Researcher: A leucine on a strand of the urease accessory protein UreE, from Alphaproteobacteria, lies at the centre of this site.

The target sequence is: MMITLEFEARFLRRKRMLTDCGLPFIVDLPETVSLDAGDAFLLDDGRRVIVRAAAEPVVEIRHKNLAKIAWHIGNRHTPCEIRQDYLVIRRDHVLEDLLVRLGTTLAIAEAPFNPEGGAYGVGRTHGHAH

The starting antibody Fv is: VH: EVQLVESGGGLVQPGGSLRLSCAASGFTYSSYVDHWVRQAPGKGLEWVGWIVDLTGLTDYADSVKGRFTISADTSKNTAYLQMNSLRAEDTAVYYCARMNNQAHYWGQGTLVTVSS VL: DIQMTQSPSSLSASVGDRVTITCRASQDIYDNLAWYQQKPGKAPKLLIYSAYLLKSGVPSRFSGSGSGTDFTLTISSLQPEDFATYYCQQDDLFSWTFGQGTKVEIK

Modelled complex:
């Protein structure tokens, strides 16, 4: 069985969820987790629910110096997907304006969003000490 | 672009019947629950009932149970609220709303007035 | 049935004020709580879902917190467009219950 989720819906602690085929189940965890595409839940009856990333509005970012651009995006704590030849963020008009001023080429797309994990491989669920 | 559009509201006499429609467009998810919610003039939001479109399962608020029926036509991507034995207290704006794991979508509402 | 109780039922505030609205569920509803803003003649507008997640396009001055039975909506610096009625909602897929609403008025 599958569950298809946009990025914002892949942060869960305690919530009733609905599979793509209409089966309800409860996520009940001691702390919020970030779900990656390909992660799976094991239901009490032994069936598996595999997470897929839903297509959502994103912007593809190209520049001759992607490392510098990625540093600017990271400095703003914005989730960013890193591809070989481009970066991806979710639509954000303020950051898109900054990126244009930095000389990037932006392309709007509807695509699955799978950003890099947080520092040391831990997601954003409780990844910041505050 | 996702949209929910209600239609079928109007003026009806007590004891009459009316059928509301909720037409959905732009949705890419295969599984969802459609809710009907009403708001009497100057009052808060009151849940009316829901349908799971894939299975046809429904549930209703006690205030409308036995008088209202929710159905869906998945080929038309439309849910329906059949309201029978209408009473003055059923006067309200009726909203359809769709929920899945990610989002709540609301229509703009349709007014039902039950008056002599 | 799950009951949702909002507090206060109304409040008066000035632009720039920090506003806090609370919502209590009669039983554990996990993180299945949404916050809505509604202006007269308009459909409810979703602000917060899953208790703490901000809907895309909603200003960051809105925030939600809580889990289980006690939940809070906070507006950090009230703006003129924020004068409205706010509803909490238990939004389990098969069970919807609304709080009675909190009207936020200009002082």
């Amino acid at each position: 069985m599958m569950i298809t989720l946009e990025f914002e819906a892949r942060f869960l602690r305690r919530k009733r969820m609905l599979t793509d085929c209409g089966l309800p189940f409860i996520v009940d965890l001691p702390e919020t987790v970030s779900l990656d595409a390909g992660d799976a839940f094991l239901l009490d009856d032994g069936r598996r629910v595999i997470v897929r990333a839903a297509a959502e509005p994103v912007v593809e970012i190209r520049h001759k110096n992607l490392a510098k651009i990625a540093w600017h995006i990271g400095n703003r704590h914005t989730p960013c997907e890193i591809r070989q030849d481009y970066l991806v963020i979710r639509r954000d008009h303020v950051l898109e304006d900054l990126l244009v001023r930095l000389g990037t080429t932006l392309a709007i797309a509807e695509a699955p969003f799978n950003p890099e994990g947080g520092a040391y491989g831990v997601g954003r669920t409780h990844g910041h000490a505050h | 672009e996702v949209q929910l559009v209600e239609s079928g509201g109007g003026l009806v006499q007590p004891g009459g019947s009316l059928r509301l429609s909720c037409a959905a467009s732009g949705f890419t998810y295969s599984s969802y629950v459609d809710h009907w919610v009403r708001q009497a003039p100057g009052k808060g939001l009151e849940w009316v009932g829901w349908i799971v479109d894939l299975t046809g399962l429904t549930d209703y608020a006690d205030s409308v149970k036995g008088r209202f029926t929710i159905s869906a036509d998945t080929s038309k991507n439309t849910a329906y609220l059949q309201m029978n034995s209408l009473r003055a207290e059923d006067t309200a704006v009726y909203y359809c709303a769709r929920m899945n794991n990610q989002a709540h979508y609301w229509g703009q509402g349709t007014l039902v007035t039950v008056s002599s | 049935d799950i009951q949702m109780t909002q507090s206060p039922s109304s409040l008066s505030a000035s632009v720039g004020d920090r506003v806090t609205i609370t919502c209590r569920a009669s039983q554990d509803i996990y993180d299945n709580l949404a916050w809505y803003q509604q202006k007269p003649g308009k459909a409810p507008k979703l602000l917060i879902y899953s208790a703490y997640l901000l809907k895309s396009g909603v200003p960051s001055r809105f925030s939600g917190s809580g889990s289980g039975t006690d939940f809070t909506l906070t507006i950090s610096s009230l703006q003129p467009e924020d004068f409205a009625t706010y509803y909490c909602q238990q939004d389990d897929l098969f069970s919807w219950t609304f709080g009675q609403g909190t009207k936020v008025e200009i002082k």

How do they meet?

Modeller: All structures and binding outcomes here are computed predictions, not measurements. HC and LC mark the antibody's heavy and light chains, each numbered sequentially. The leucine, target L18, touches HC S31, HC N101 and LC L93. Nearby, target R14 and R16 form salt bridges with LC D28 and LC D92, while HC Q102 lies along target T4 to E6. Each mutant is compared with the parent, the best design so far.

Researcher: How would you tag HC N101->R / LC D31->W / LC S50->G / LC L93->D: better, worse or tie?

Modeller: Worse, by prediction. In the parent, HC N101, LC D31 and LC S50 hydrogen-bond to the target strand running from R14 to L18, and LC L93 rests against target M17 and L18. The mutant cannot be placed reliably, so its contacts offer no explanation and no single swap takes the blame.

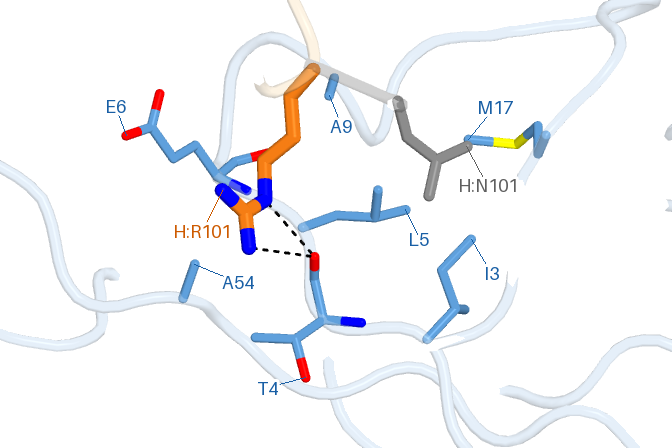
HC N101->R near target L5, A9 and M17, with the old side chain gray, the new one orange and target residues blue. Here and below, any dashes link polar atoms that lie close in one sampled model; the discussion ignores those that don't recur across predictions.

Researcher: Is HC Y29->N a favourable change?

Modeller: It is predicted to be neutral, so the parent stays. This CDR-H1 tyrosine only grazes target T4 and E6, and asparagine makes no lasting contact. The ring apparently contributes little.

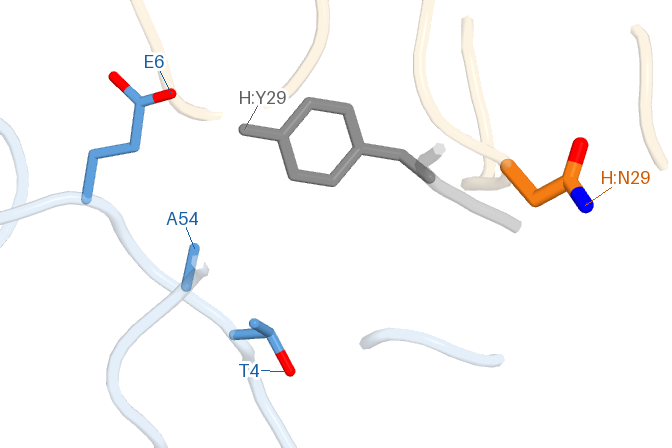
HC Y29->N with target T4, E6 and A54.

Researcher: What is the net effect of HC Q102->N?

Modeller: A large gain in predicted binding, and this becomes the parent. In CDR-H3, glutamine hydrogen-bonds to the backbone of target T4 and touches L5, E6 and A9. Asparagine gives up A9, keeps the rest and adds a bond to the E6 backbone. Being one carbon shorter probably positions its amide better. The gain comes despite losses elsewhere, including the salt bridge from LC D28 to target R14.

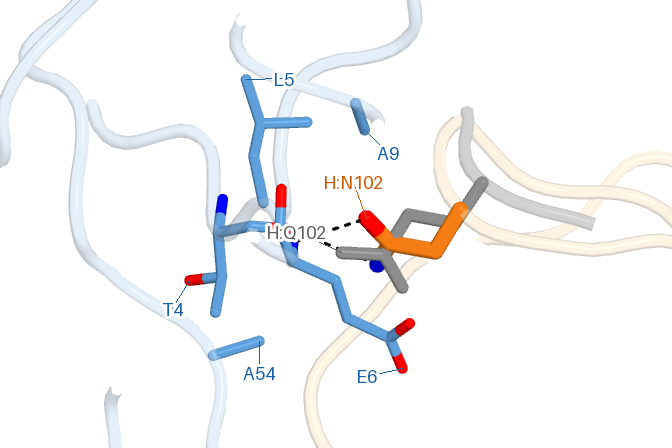
HC Q102->N with target T4, L5, E6 and A9.

Researcher: Describe the change in affinity with HC Y32->H / HC V52->F / LC Y30->E / LC L93->I.

Modeller: Predicted affinity falls. LC E30 adds a salt bridge to target R14, HC F52 reaches target G22 as well as L18, and HC 32 still just brushes L18. However, LC I93 trades target M17 for R16, and HC N102 loses its hold on target T4 and L5. Those losses may outweigh the additions, though the swaps cannot be judged separately.

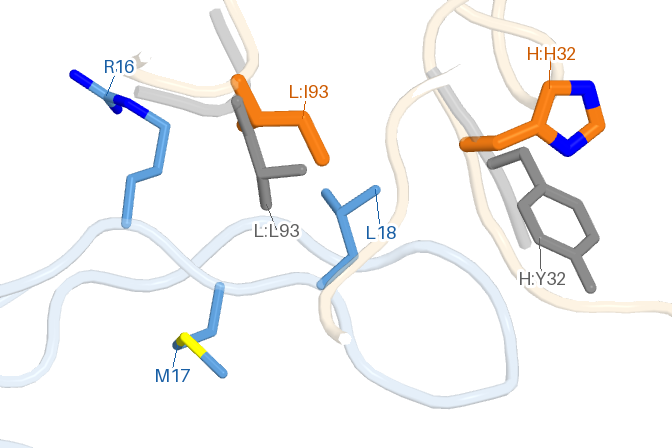
LC L93->I / HC Y32->H with target R16, M17 and L18.

Researcher: Does the antibody bind better or worse after LC D92->S?

Modeller: It is expected to bind worse. The CDR-L3 aspartate lies against target R16 and pairs with its charge, whereas neutral serine hardly reaches it. Losing that pairing is the likely cost, even though LC D28 regains its bridge to target R14.

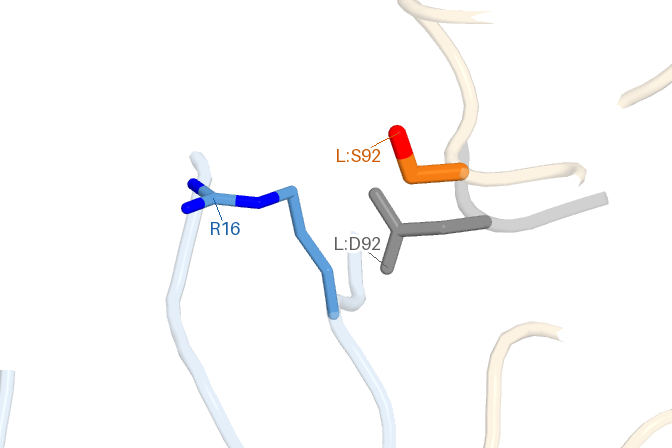
LC D92->S with target R16.

Researcher: Better, worse or tie for LC L53->S?

Modeller: A predicted tie, so leucine stays. Both side chains at this CDR-L2 position only skim target E8, which suggests there is little packing to lose.

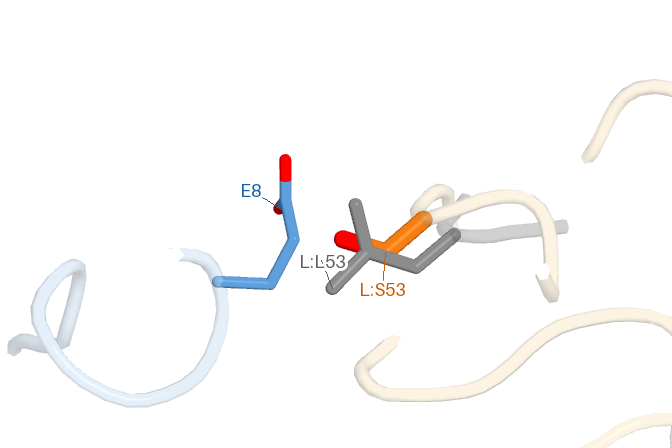
LC L53->S with target E8.

Researcher: Would you call HC S31->R favourable?

Modeller: No, it is modelled as strongly unfavourable. The CDR-H1 serine sits against target L18 and shares a backbone-to-backbone hydrogen bond with target D20. Arginine lies along target D20 and C21 and still bonds to the D20 backbone, but the main-chain pairing and L18 contact disappear. The long side chain seems too bulky for that close approach.

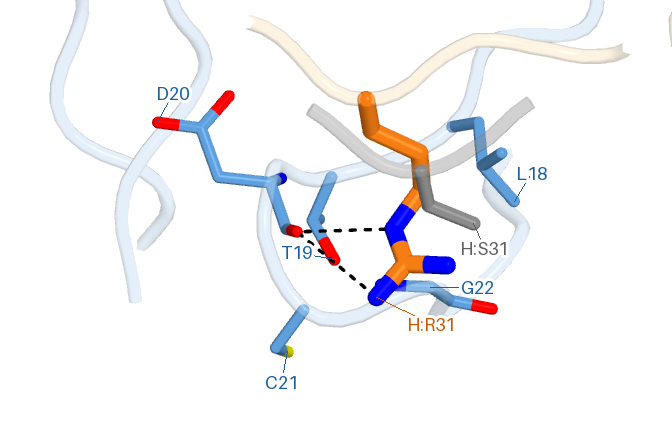
HC S31->R with target L18, D20 and C21.

Researcher: What is the net result of HC V52->L?

Modeller: A loss in computed binding. Valine in CDR-H2 nestles against target L18, while leucine makes only glancing contact with L18 and G22. Both are hydrophobic, so valine's compact, branched shape is probably what matters.

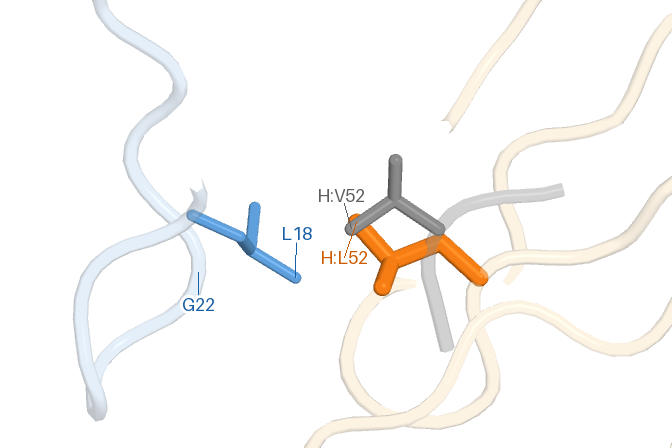
HC V52->L with target L18 and G22.

Researcher: How does affinity respond to LC Y49->F?

Modeller: Predicted affinity holds steady, and the parent is unchanged. This framework tyrosine scarcely meets target E8, and phenylalanine has no persistent contact. The hydroxyl appears dispensable.

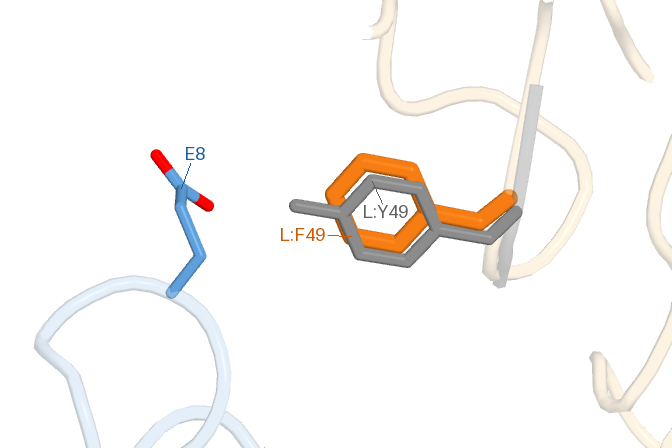
LC Y49->F with target E8.

Researcher: How does HC N101->Y bind compared with the parent?

Modeller: Far worse, according to the prediction. The CDR-H3 tyrosine keeps the hydrogen bond to the target L18 backbone and the contacts with L5 and M17, exchanging packing on L18 for I3 and A9. But the antibody shifts, and neighbouring HC N102 loses its bonds to target T4 and E6. Making room for the ring plausibly pulls that neighbour out of place.

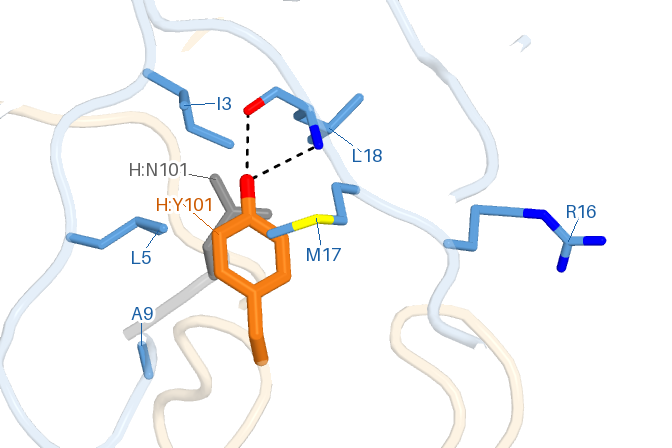
HC N101->Y with target I3, L5, A9, M17 and L18.

Researcher: Which tag fits HC S31->G / HC Y32->N / HC V33->Y / LC L53->A?

Modeller: Worse, by a wide predicted margin. HC G31 loses the backbone pairing with target D20 and, like HC N32, only grazes L18. HC Y33 now presses on target R16 and L18, while LC D92 loses its R16 salt bridge and LC A53 drops a faint contact with target E8. A looser loop or crowding by tyrosine could be responsible, but neither is isolated.

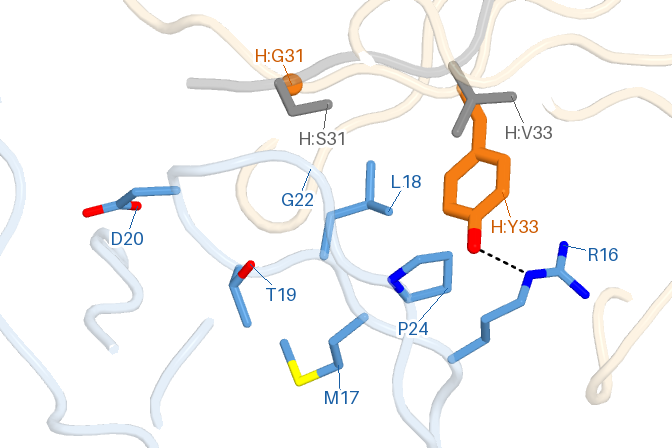
HC S31->G / HC V33->Y with target R16, L18 and D20.

Researcher: Is HC N102->Y favourable for binding?

Modeller: No, the prediction is very unfavourable. Tyrosine covers target L5, E6 and A9 but makes neither of asparagine's hydrogen bonds to the T4 and E6 backbone. Packing alone seems a poor substitute where the target presents polar main-chain groups.

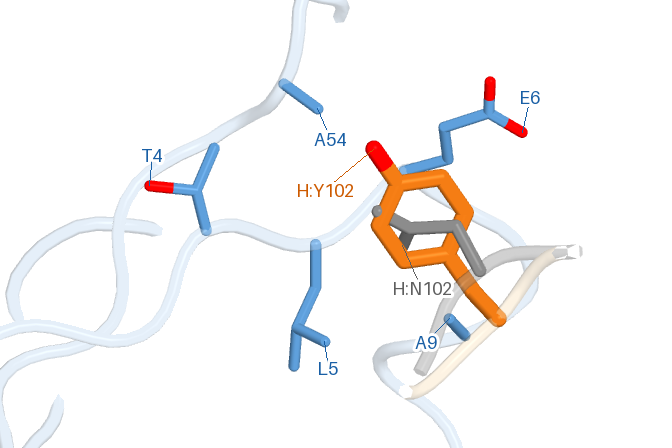
HC N102->Y with target T4, L5, E6 and A9.

Researcher: What does LC Y49->R do on balance?

Modeller: It gives a net gain in predicted binding and is carried forward. Tyrosine brushes target E8, and arginine makes no stable contact, so contacts do not explain the gain. Longer-range attraction to that glutamate is only a possibility.

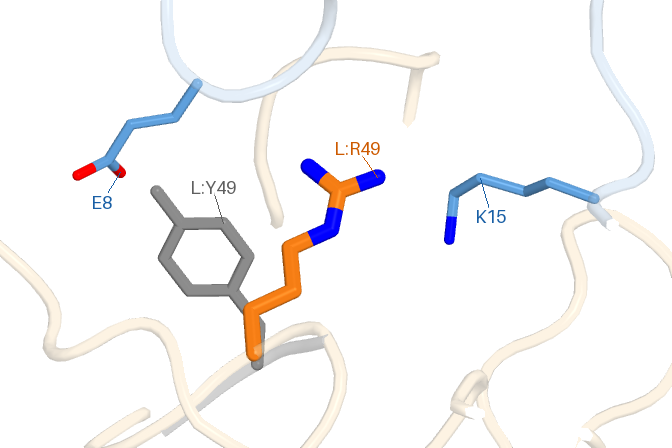
LC Y49->R with target E8 and K15.

Researcher: Describe the affinity change for HC S31->A / HC D53->T / LC Y30->D / LC F94->W.

Modeller: Predicted affinity rises, and all four swaps enter the parent. In CDR-L3, LC W94 keeps phenylalanine's contacts with target R16 and P24, spreads over M17 and L18, and hydrogen-bonds to the R16 backbone. LC D30 stays against target R14 and adds a salt bridge to R13. HC A31 preserves serine's contacts, and HC 53 remains off the target. LC D92 loses its bridge to target R16. The larger ring and new charge pair are plausible contributors, but the credit belongs to the group.

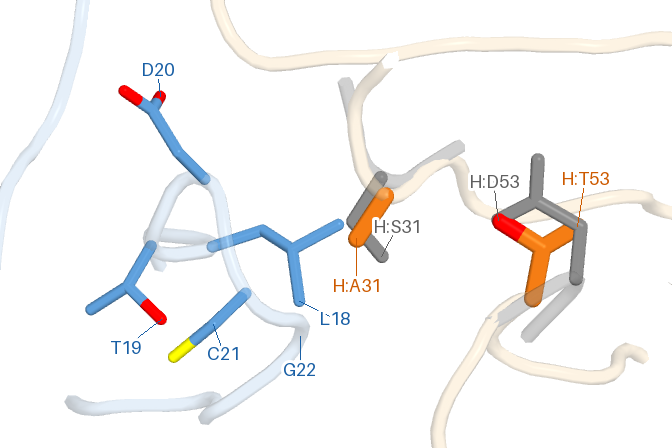
HC S31->A / HC D53->T with target L18, D20 and G22.

Researcher: Is HC L54->A / HC N102->T / LC D28->Y / LC Y52->F a better or worse binder than the parent?

Modeller: It is predicted to bind far worse. HC T102 loses the bonds to target T4 and E6, barely reaching A9. LC Y28 bonds to target R13 in place of R14, LC F52 leaves target H128, and HC 54 stays marginal. HC A31 also comes away from target L18 and D20. Earlier mutants make the loss of HC N102 a likely contributor, though this one cannot establish it.

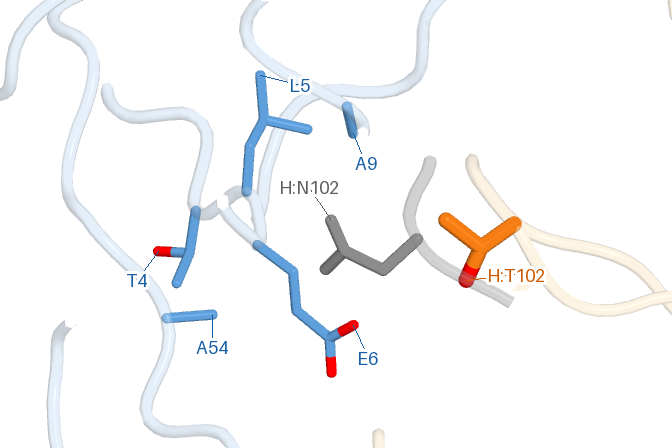
HC N102->T with target T4, E6 and A9.

Researcher: Tag LC L53->Y as better, worse or tie.

Modeller: A computed tie, so the swap is not kept. In this parent leucine rests against target E8, and tyrosine does the same, with no evident benefit from its ring.

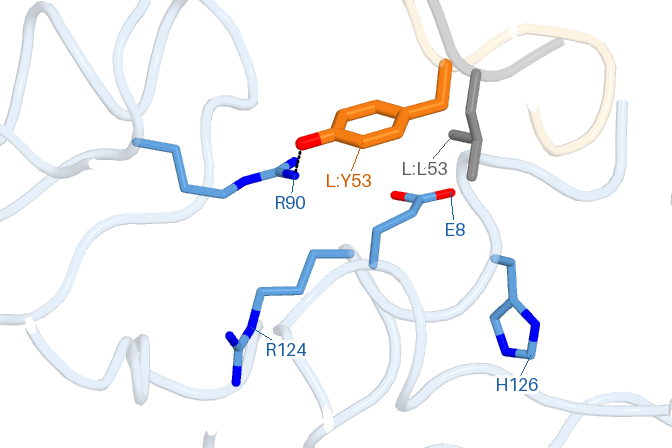
LC L53->Y with target E8, R90, R124 and H126.

Researcher: Which design is best overall?

Modeller: The one carrying HC S31->A / HC D53->T / HC Q102->N / LC Y30->D / LC Y49->R / LC F94->W. It is predicted to bind far better than the start, with a confidently modelled interface.

Its sequence is: VH: EVQLVESGGGLVQPGGSLRLSCAASGFTYSAYVDHWVRQAPGKGLEWVGWIVTLTGLTDYADSVKGRFTISADTSKNTAYLQMNSLRAEDTAVYYCARMNNNAHYWGQGTLVTVSS VL: DIQMTQSPSSLSASVGDRVTITCRASQDIDDNLAWYQQKPGKAPKLLIRSAYLLKSGVPSRFSGSGSGTDFTLTISSLQPEDFATYYCQQDDLWSWTFGQGTKVEIK

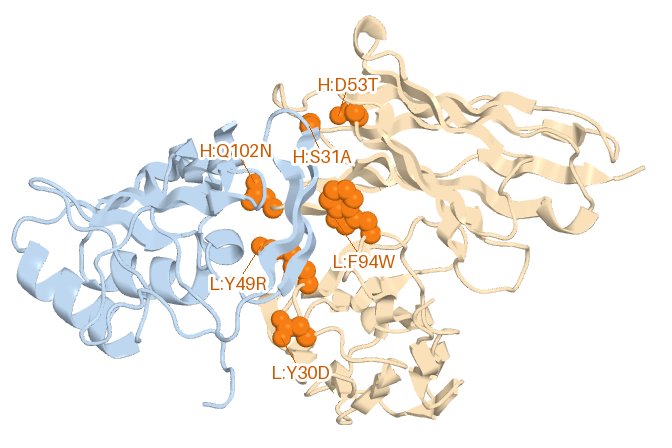
The whole final complex, with the target pale blue, the binder pale orange and side chains that differ from the start as orange spheres.

Researcher: What does this target want from a binder?

Modeller: The predictions favour compact residues that hydrogen-bond to its backbone. The clearest is asparagine at HC 102, facing target T4 and E6. Asparagine also suits HC 101, which bonds to target L18, and serine or alanine at HC 31 allows main-chain pairing with target D20.

Around target M17, L18 and P24, they favour closely fitting hydrophobic side chains: valine at HC 52 and tryptophan at LC 94. The target's arginines suit acidic partners, with LC D30 pairing with R13 and LC D92 with R14 in the final design. LC W94 and LC D30 are supported only as part of a group, while arginine at LC 49 helps on its own for uncertain reasons.

The predictions disfavour bulky side chains at HC 31, HC 101 and HC 102, leucine at HC 52, and trading the LC D92 charge for serine. Above all, they argue against adding side-chain contact at the cost of the existing hydrogen bonds to the target's backbone.